# Design review: an antibody Fv against a CBS domain-containing protein

The target was a CBS domain-containing protein from Haloarculaceae, possibly a single domain of it.

Target sequence: MTETAVEEIMTTPVLTVAPDETLSDAAWAMRDTAIKSVAVIDADCEPVGILTSTDFVQLAADDVDPSETTVEERMTTTVETIGPDATVSEAATYLLDSGFNHIPVVDGDVVGILTTTDILRHTASTAPA

The binder was an antibody Fv with a heavy chain (HC) and a light chain (LC), each numbered sequentially.

Starting design: VH: EVQLVESGGGLVQPGRSLRLSCTASGFSVKHHFMDWVRQAPGKGLEWVAEIQSIYYGSHTEYAESVKGRFTISRDDSKSIVYLQMNSLRTEDTALYYCTRIVPLISLRRIIYYMKVWGKGTTVTVSS VL: DIQMTQSPSSVSASVGDRVTITCRASQSVSHVLNWYQQKPGKAPKLLIYKASTLFSGVPSRFSGSGSGTDFTLTISSLQPEDFASYFCQQTYSYPWTFGGGTKVEME

Backbone model:
């Protein structure tokens, strides 16, 4: 039995950004591309975090100036990644155990972001056969 | 380990066709922007063509000098990028490199740079 | 198309010398400027992206500066492995274009 791969359901496209970029620049790119999450990569091209449109809700609640605040100050820090050919079951286990809602998907570079919403949507669409 | 290996170069006469292949290992070409860049003997670098990742719609772009004659494509299952070169001219003589492109957000623009390069394959077009 | 004009076309230098290479764009490319190193018979390697950010593993003797139309690559103290050709590249707009190159060779 073939199990669904992460690449089939993950959020794409994904943009990447450096940790020292401003939140304003990230927001601009996310709005202009209609992308709701950005993977944060360091100078070694390693994923170090994720920034989502939900993070901007918190920023507004804190009355923070996004033009003077960096991505790394507000990003969710990540410690793990997953490959695009990994199974949805493996990804779901990681997200449940870690309590994170997102994991970067990496194929040499970050190519997508898998979310708990992606998994739930997939599960709902493949209701019991 | 990430590698790009080009093949399919050779000696051809003007007006003939040739297809270059770029085989990727350590990653899947469908996930990335992939480009061809050429270097004529003793000359600088010239961008030729690009195919964007499946997540960006697999759109293609061409240098004006090759538009209508060259076609970039890929086989996602084999992780191979192709450059079909038709109606070859002597000025197409060059070492052809395959590259993997990285997009990055900076200063309200997306910056692209060529992170991974192959060793190149030589195309010679002469009578 | 954005033309990239690189100077000098060649430089003769000795180990330990400071080498400066300039690149001028025919119109503003903001910070969207890369530098590559190419040794004879080898593929280019990325040195610098975003005008001034060193790529991983690149020695700190390399630096880049500039924005808009005028850019500089500097090698603060030339080493034997730095004898090579250097190219700037803009990726601000299609078509991507390279400078003509600068060959750094042993005096």
């Amino acid at each position: 039995m073939t199990e669904t791969a992460v690449e089939e359901i993950m959020t794409t496209p994904v943009l990447t950004v450096a940790p020292d970029e401003t939140l304003s620049d990230a927001a601009w790119a996310m709005r202009d591309t209609a992308i709701k999450s950005v993977a944060v990569i360091d100078a070694d091209c390693e994923p170090v975090g994720i920034l989502t449109s939900t993070d901007f809700v918190q920023l507004a609640a804190d009355d923070v100036d996004p033009s003077e605040t960096t991505v790394e100050e507000r990003m969710t820090t990540t410690v793990e990644t997953i490959g695009p050919d990994a199974t949805v079951s493996e990804a779901a286990t990681y997200l449940l155990d870690s309590g994170f809602n997102h994991i970067p998907v990496v194929d040499g570079d970050v190519v997508g972001i898998l979310t708990t919403t992606d998994i739930l949507r997939h599960t709902a669409s493949t209701a019991p056969a | 380990e990430v590698q790009l290996v080009e093949s399919g170069g050779g000696l051809v006469q003007p007006g003939r066709s040739l297809r270059l292949s770029c085989t990727a290992s350590g990653f899947s070409v469908k996930h990335h922007f992939m480009d061809w860049v050429r270097q004529a003997p003793g000359k600088g670098l010239e961008w030729v063509a690009e195919i964007q990742s499946i997540y960006y719609g697999s759109h293609t772009e061409y240098a004006e000098s090759v538009k209508g004659r060259f076609t970039i494509s890929r086989d996602d299952s084999k992780s191979i990028v192709y450059l079909q070169m038709n109606s070859l001219r002597t000025e197409d003589t060059a070492l052809y490199y395959c590259t993997r492109i990285v997009p990055l957000i900076s200063l309200r623009r997306i910056i692209y740079y060529m992170k991974v390069w192959g060793k190149g394959t030589t195309v010679t077009v002469s009578s | 198309d954005i033309q990239m004009t690189q100077s000098p076309s060649s430089v003769s230098a000795s180990v330990g010398d400071r080498v400066t290479i300039t690149c001028r764009a025919s119109q503003s490319v903001s910070h969207v400027l890369n530098w590559y190193q190419q040794k004879p018979g080898k593929a280019p390697k990325l040195l610098i992206y975003k005008a001034s950010t060193l790529f991983s593993g690149v020695p700190s003797r390399f630096s880049g500066s500039g924005s808009g139309t005028d850019f500089t690559l500097t090698i603060s103290s030339l080493q034997p492995e730095d004898f090579a050709s250097y190219f700037c590249q803009q990726t601000y707009s299609y078509p991507w274009t390279f400078g003509g190159g600068t060959k750094v060779e042993m005096e």

The site spanned the target's M10 to A18 stretch, helical residues including W28 and A29, the region from I41 to C45, and the D107 to D109 loop. All structures and binding effects described here were predicted by computation, and none was measured. Each candidate was built on, and compared with, the best design so far, called the reference.

## HC G26Y

HC G26, in CDR-H1, only grazed target D107. The predicted effect of tyrosine there was to leave target engagement comparable to the starting design, which remained the reference.

The new ring also did no more than graze D107, so it probably added little. Elsewhere, HC R100 gained packing against target G108, and LC S56 a backbone hydrogen bond to target A43, without evident benefit.

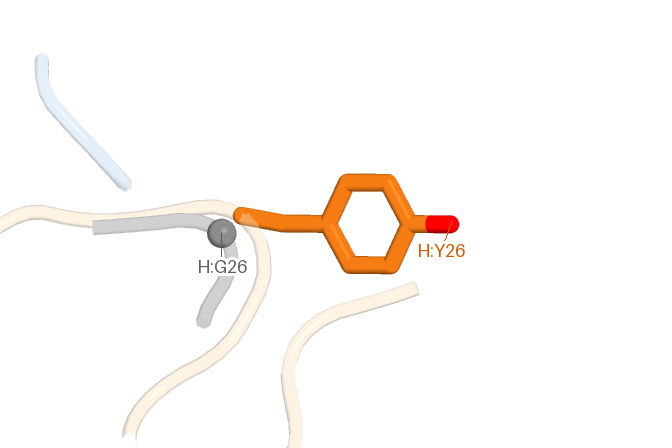
HC G26Y, with the old residue gray and the new one orange; target residues, blue in close-ups, are too distant to appear here. Each close-up shows one of several predicted models, with close polar atoms joined by dashes; the discussion ignores those that don't recur across predictions.

## HC L104Y

HC L104, in CDR-H3, lay against target T16, V17 and I41. With tyrosine in its place, the binder was predicted to be on par with the reference, and leucine stayed.

Tyrosine kept V17 and I41, traded T16 for A18 and hydrogen-bonded to the A18 backbone. This largely nonpolar patch seemed to accept either bulky side chain.

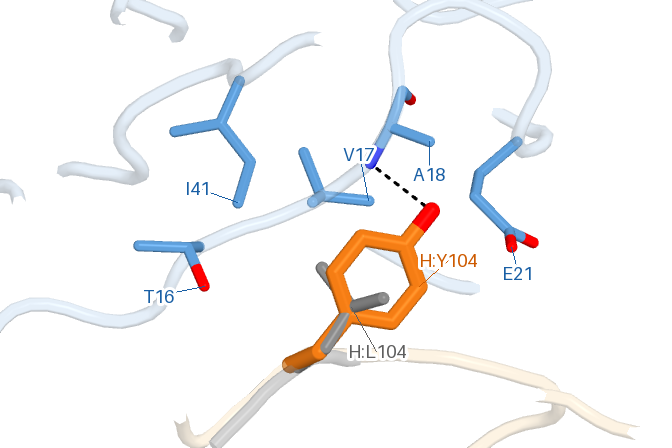
HC L104Y beside target T16, V17, A18, E21 and I41.

## HC H31D

In CDR-H1, HC H31 hydrogen-bonded to target E7 and D107 and packed against P84, D107 and V111. Introducing aspartate brought a steep decline in predicted binding, and the swap was dropped.

The candidate could not be placed reliably on the target. A likely cause was that a negative charge had replaced a hydrogen-bond donor between two acidic residues.

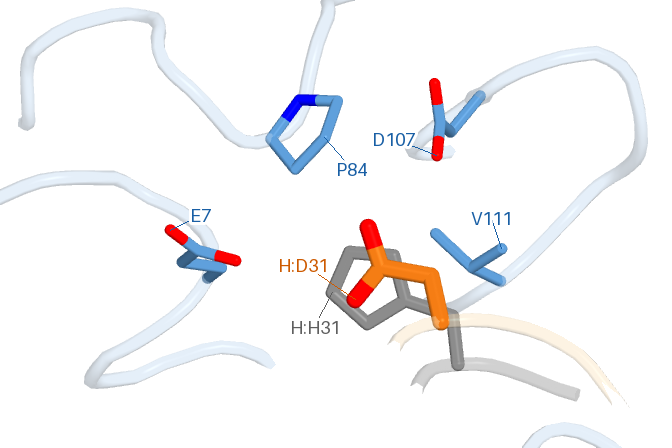
HC H31D with target E7, P84, D107 and V111.

## HC I110N

HC I110, in CDR-H3, made only glancing contact with target L15. Swapped into the reference, asparagine impaired modelled binding and was not kept.

It held no steady target contact. HC Y55 gained contacts with target E7 and V111, but packing was lost between HC F27 and target D107, HC L104 and target T16, and HC I105 and target L15. Isoleucine may have supported the loop shape that positioned other residues.

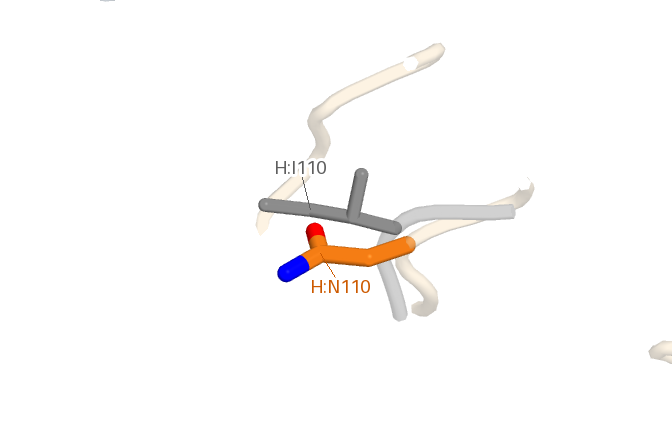
HC I110N, with the old binder laid onto the new pose and no target residue near enough to draw.

## HC R108V

HC R108, in CDR-H3, rested against target W28. With valine there, computed target engagement was greatly reduced relative to the reference, so arginine stayed.

No dependable bound arrangement emerged. Arginine can lie along an aromatic ring and complement nearby acids such as target D25, whereas short, neutral valine probably could do neither.

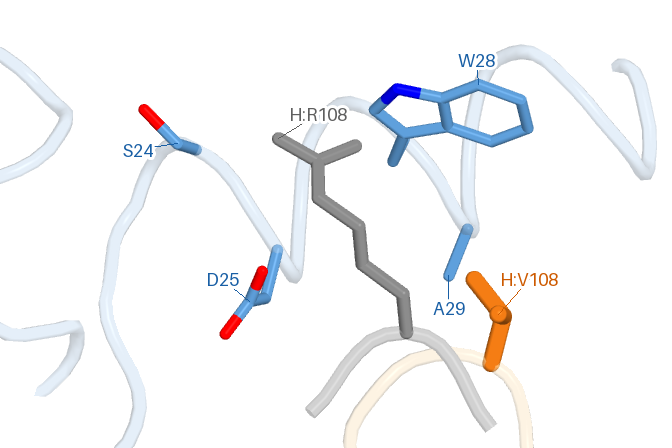
HC R108V with target S24, D25, W28 and A29.

## HC S28R and HC H32N

This candidate paired two CDR-H1 swaps, S28R and H32N. The backbone of HC S28 hydrogen-bonded to target D107, while HC H32 bonded to the D107 backbone and packed against target D109. The binder was predicted to be far looser than the reference, and both swaps were discarded.

Its position on the target was too uncertain to assign contacts. Arginine might have crowded the loop, or asparagine failed to replace the histidine ring, but neither swap was tested alone.

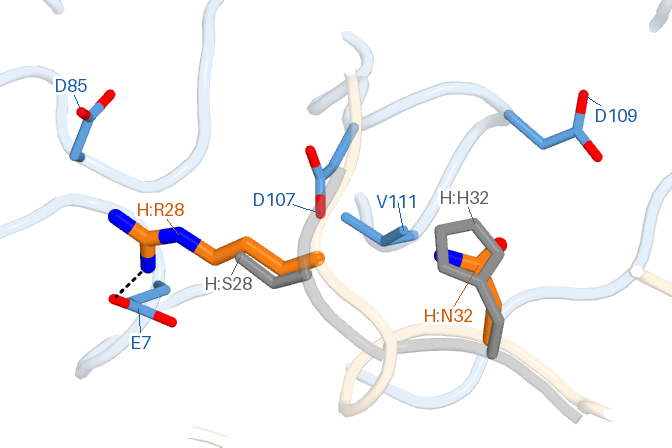
HC S28R and HC H32N with target E7, D85, D107, D109 and V111.

## HC K115S

HC K115, in CDR-H3, formed a salt bridge with target D109. Putting serine there produced a large drop in expected binding, and lysine was retained.

The complex had no trustworthy pose. Serine lacks both the charge and the reach for that bridge, which plausibly explained the loss.

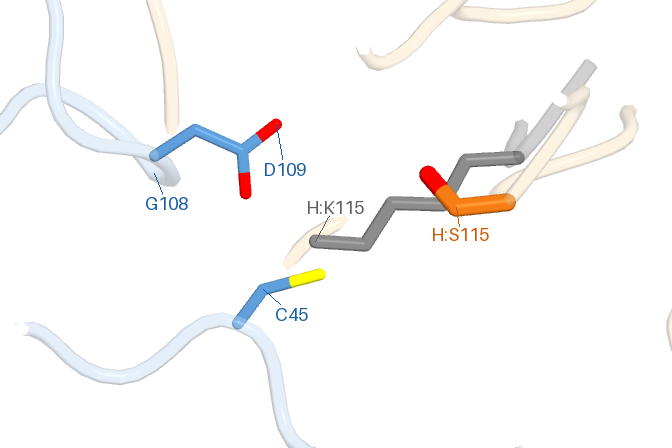
HC K115S near target C45, G108 and D109.

## HC P103Q and LC V29I

HC P103, in CDR-H3, hydrogen-bonded through its backbone to target T16, while LC V29, in CDR-L1, had no persistent target contact. Swapped in together, HC P103Q and LC V29I boosted predicted binding, and this candidate became the reference.

Glutamine kept the backbone bond, and isoleucine made no steady contact. The gains lay elsewhere: HC R100 packed against target G108, the HC L107 backbone bonded to target E21, and HC R108 hydrogen-bonded to target S24. Removing proline may have let CDR-H3 settle differently, although the credit could not be divided between the swaps.

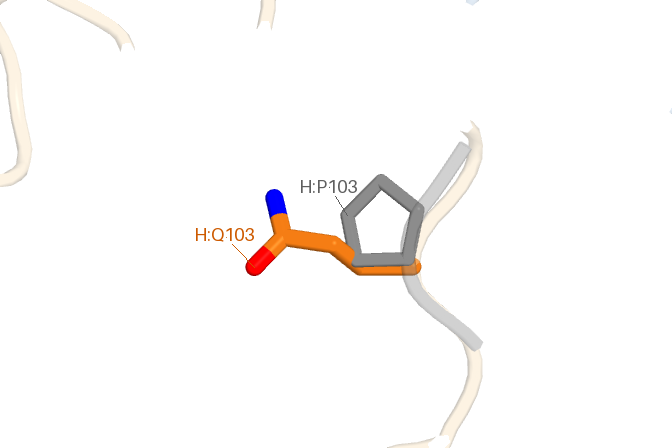
HC P103Q, with no target residue close enough to be shown.

## HC L104S

HC L104 still packed against target T16, V17 and I41. Changing it to serine reduced modelled target engagement relative to the new reference, so leucine remained.

Serine only brushed T16, V17 and A18. Together with the tolerated tyrosine, this suggested that the position needed enough nonpolar bulk to cover the patch.

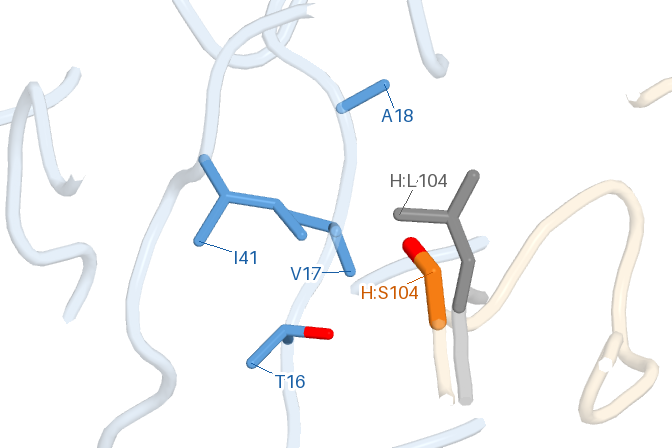
HC L104S beside target T16, V17, A18 and I41.

## HC F27I

HC F27, in CDR-H1, packed against target D107. The isoleucine candidate was expected to bind about as well as the reference and was not adopted.

Isoleucine preserved that contact, although HC R100 lost its packing against target G108. An aromatic ring appeared unnecessary here.

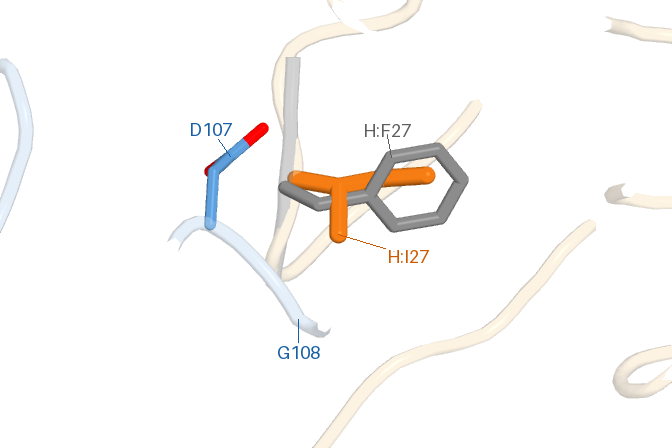
HC F27I with target D107 and G108.

## HC R100A

HC R100, in CDR-H3, lay against target G108 and formed a salt bridge with D109. Introducing alanine led to a decline in computed binding, and the reference stood.

Alanine made no lasting target contact. As with HC K115S, the result suggested that positive charge reaching target D109 mattered.

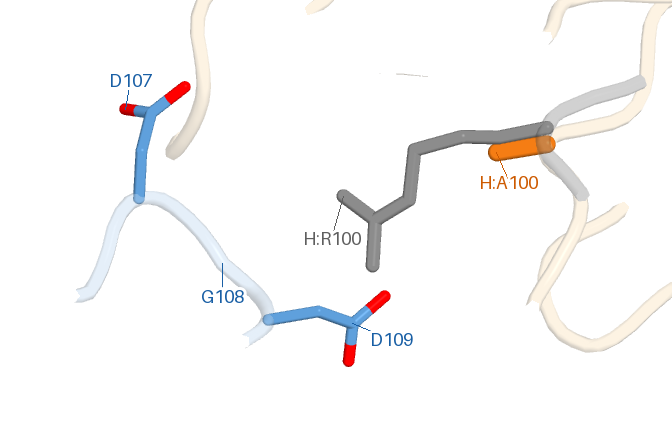
HC R100A with target D107, G108 and D109.

## HC Y56N and HC Y113V

HC Y56, in CDR-H2, packed against target P13, and HC Y113, in CDR-H3, against target C45. Replacing them with asparagine and valine, respectively, left predicted binding about the same, and neither swap was carried forward.

Neither new residue held a steady contact. HC L104 also lost target T16 and V17, and HC L107 its bond to target E21, while LC F55 gained packing against target D44. The contacts did not explain why these losses were tolerated.

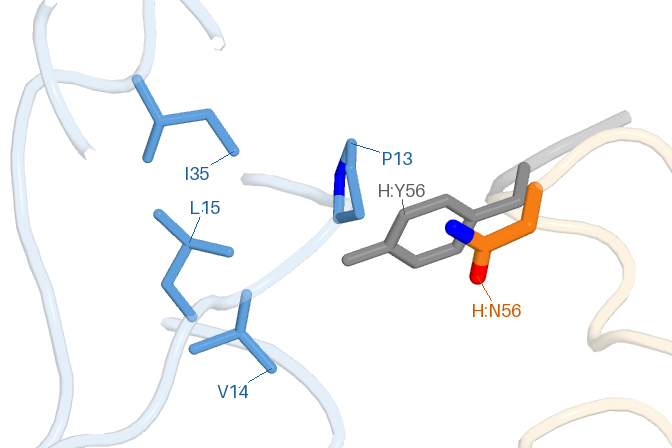
HC Y56N with target P13, V14, L15 and I35.

## HC L107G

HC L107, in CDR-H3, hydrogen-bonded to target E21 through its backbone. With glycine there, the binder was predicted to be tighter than the reference and replaced it.

The backbone bond survived, while LC K50 lost its salt bridge to target E21, so the contacts did not account for the gain. Glycine may have eased a turn in the loop.

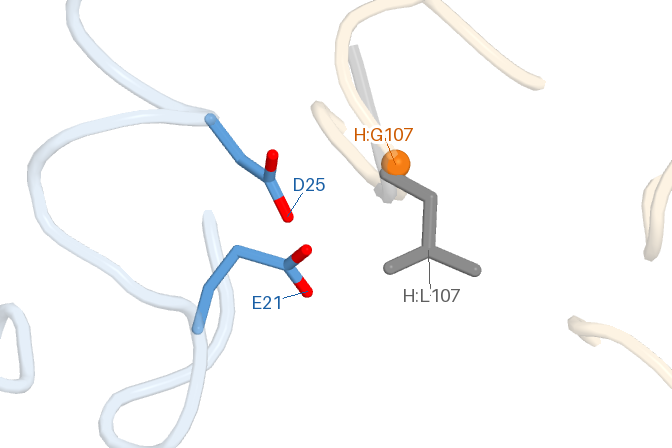
HC L107G near target E21 and D25.

## HC Y113W

In this reference, HC Y113 only skimmed target C45. Tryptophan improved predicted target engagement, and the swap was kept.

The larger ring packed against C45, probably by spanning a gap that tyrosine left. Since valine had been tolerated in the earlier paired swap, this contact looked helpful but not essential.

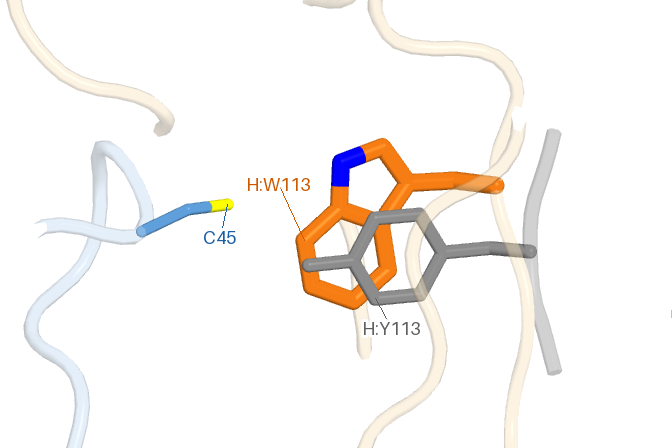
HC Y113W beside target C45.

## The design with HC P103Q, L107G and Y113W and LC V29I

The best design combined these four swaps. It was predicted to bind far better than the start, with a confidently modelled interface.

Final design: VH: EVQLVESGGGLVQPGRSLRLSCTASGFSVKHHFMDWVRQAPGKGLEWVAEIQSIYYGSHTEYAESVKGRFTISRDDSKSIVYLQMNSLRTEDTALYYCTRIVQLISGRRIIYWMKVWGKGTTVTVSS VL: DIQMTQSPSSVSASVGDRVTITCRASQSISHVLNWYQQKPGKAPKLLIYKASTLFSGVPSRFSGSGSGTDFTLTISSLQPEDFASYFCQQTYSYPWTFGGGTKVEME

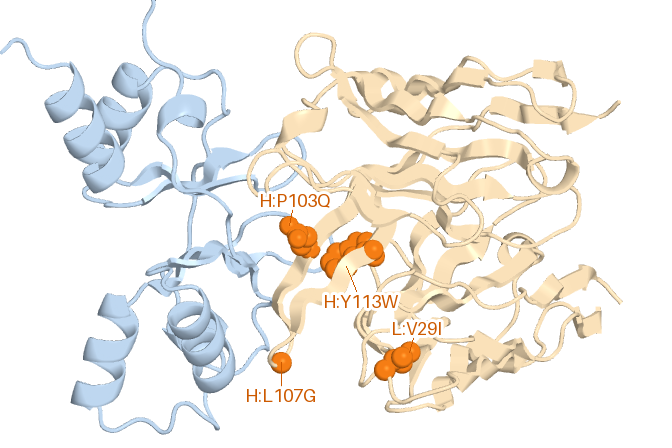
The whole final complex, with the target pale blue, the binder pale orange and side chains that differ from the start as orange spheres.

## What this target wanted from a binder

The predictions favored positive charges and hydrogen-bond donors facing the target's acids. HC H31 sat between target E7 and D107, HC R100 and K115 both paired with target D109, and HC R108 lay against target W28 while forming a salt bridge with D25 in the final design. An acid at HC 31, or short neutral residues at the other three positions, weakened predicted binding, most severely at HC 31, 108 and 115.

Along the target's L15 to V17 strand, they favored nonpolar bulk at HC 104, either leucine or tyrosine. HC Q103 and I105 supplied backbone bonds to target T16, although I105 was never varied. Tryptophan was preferred to tyrosine at HC 113, facing target C45.

Loop shape also seemed to count: the predictions favored glycine at HC 107 and the pairing of HC Q103 with LC I29. They argued against serine at HC 104, the combined HC S28R and H32N swaps, and asparagine at HC 110, even though the original isoleucine there scarcely reached the target.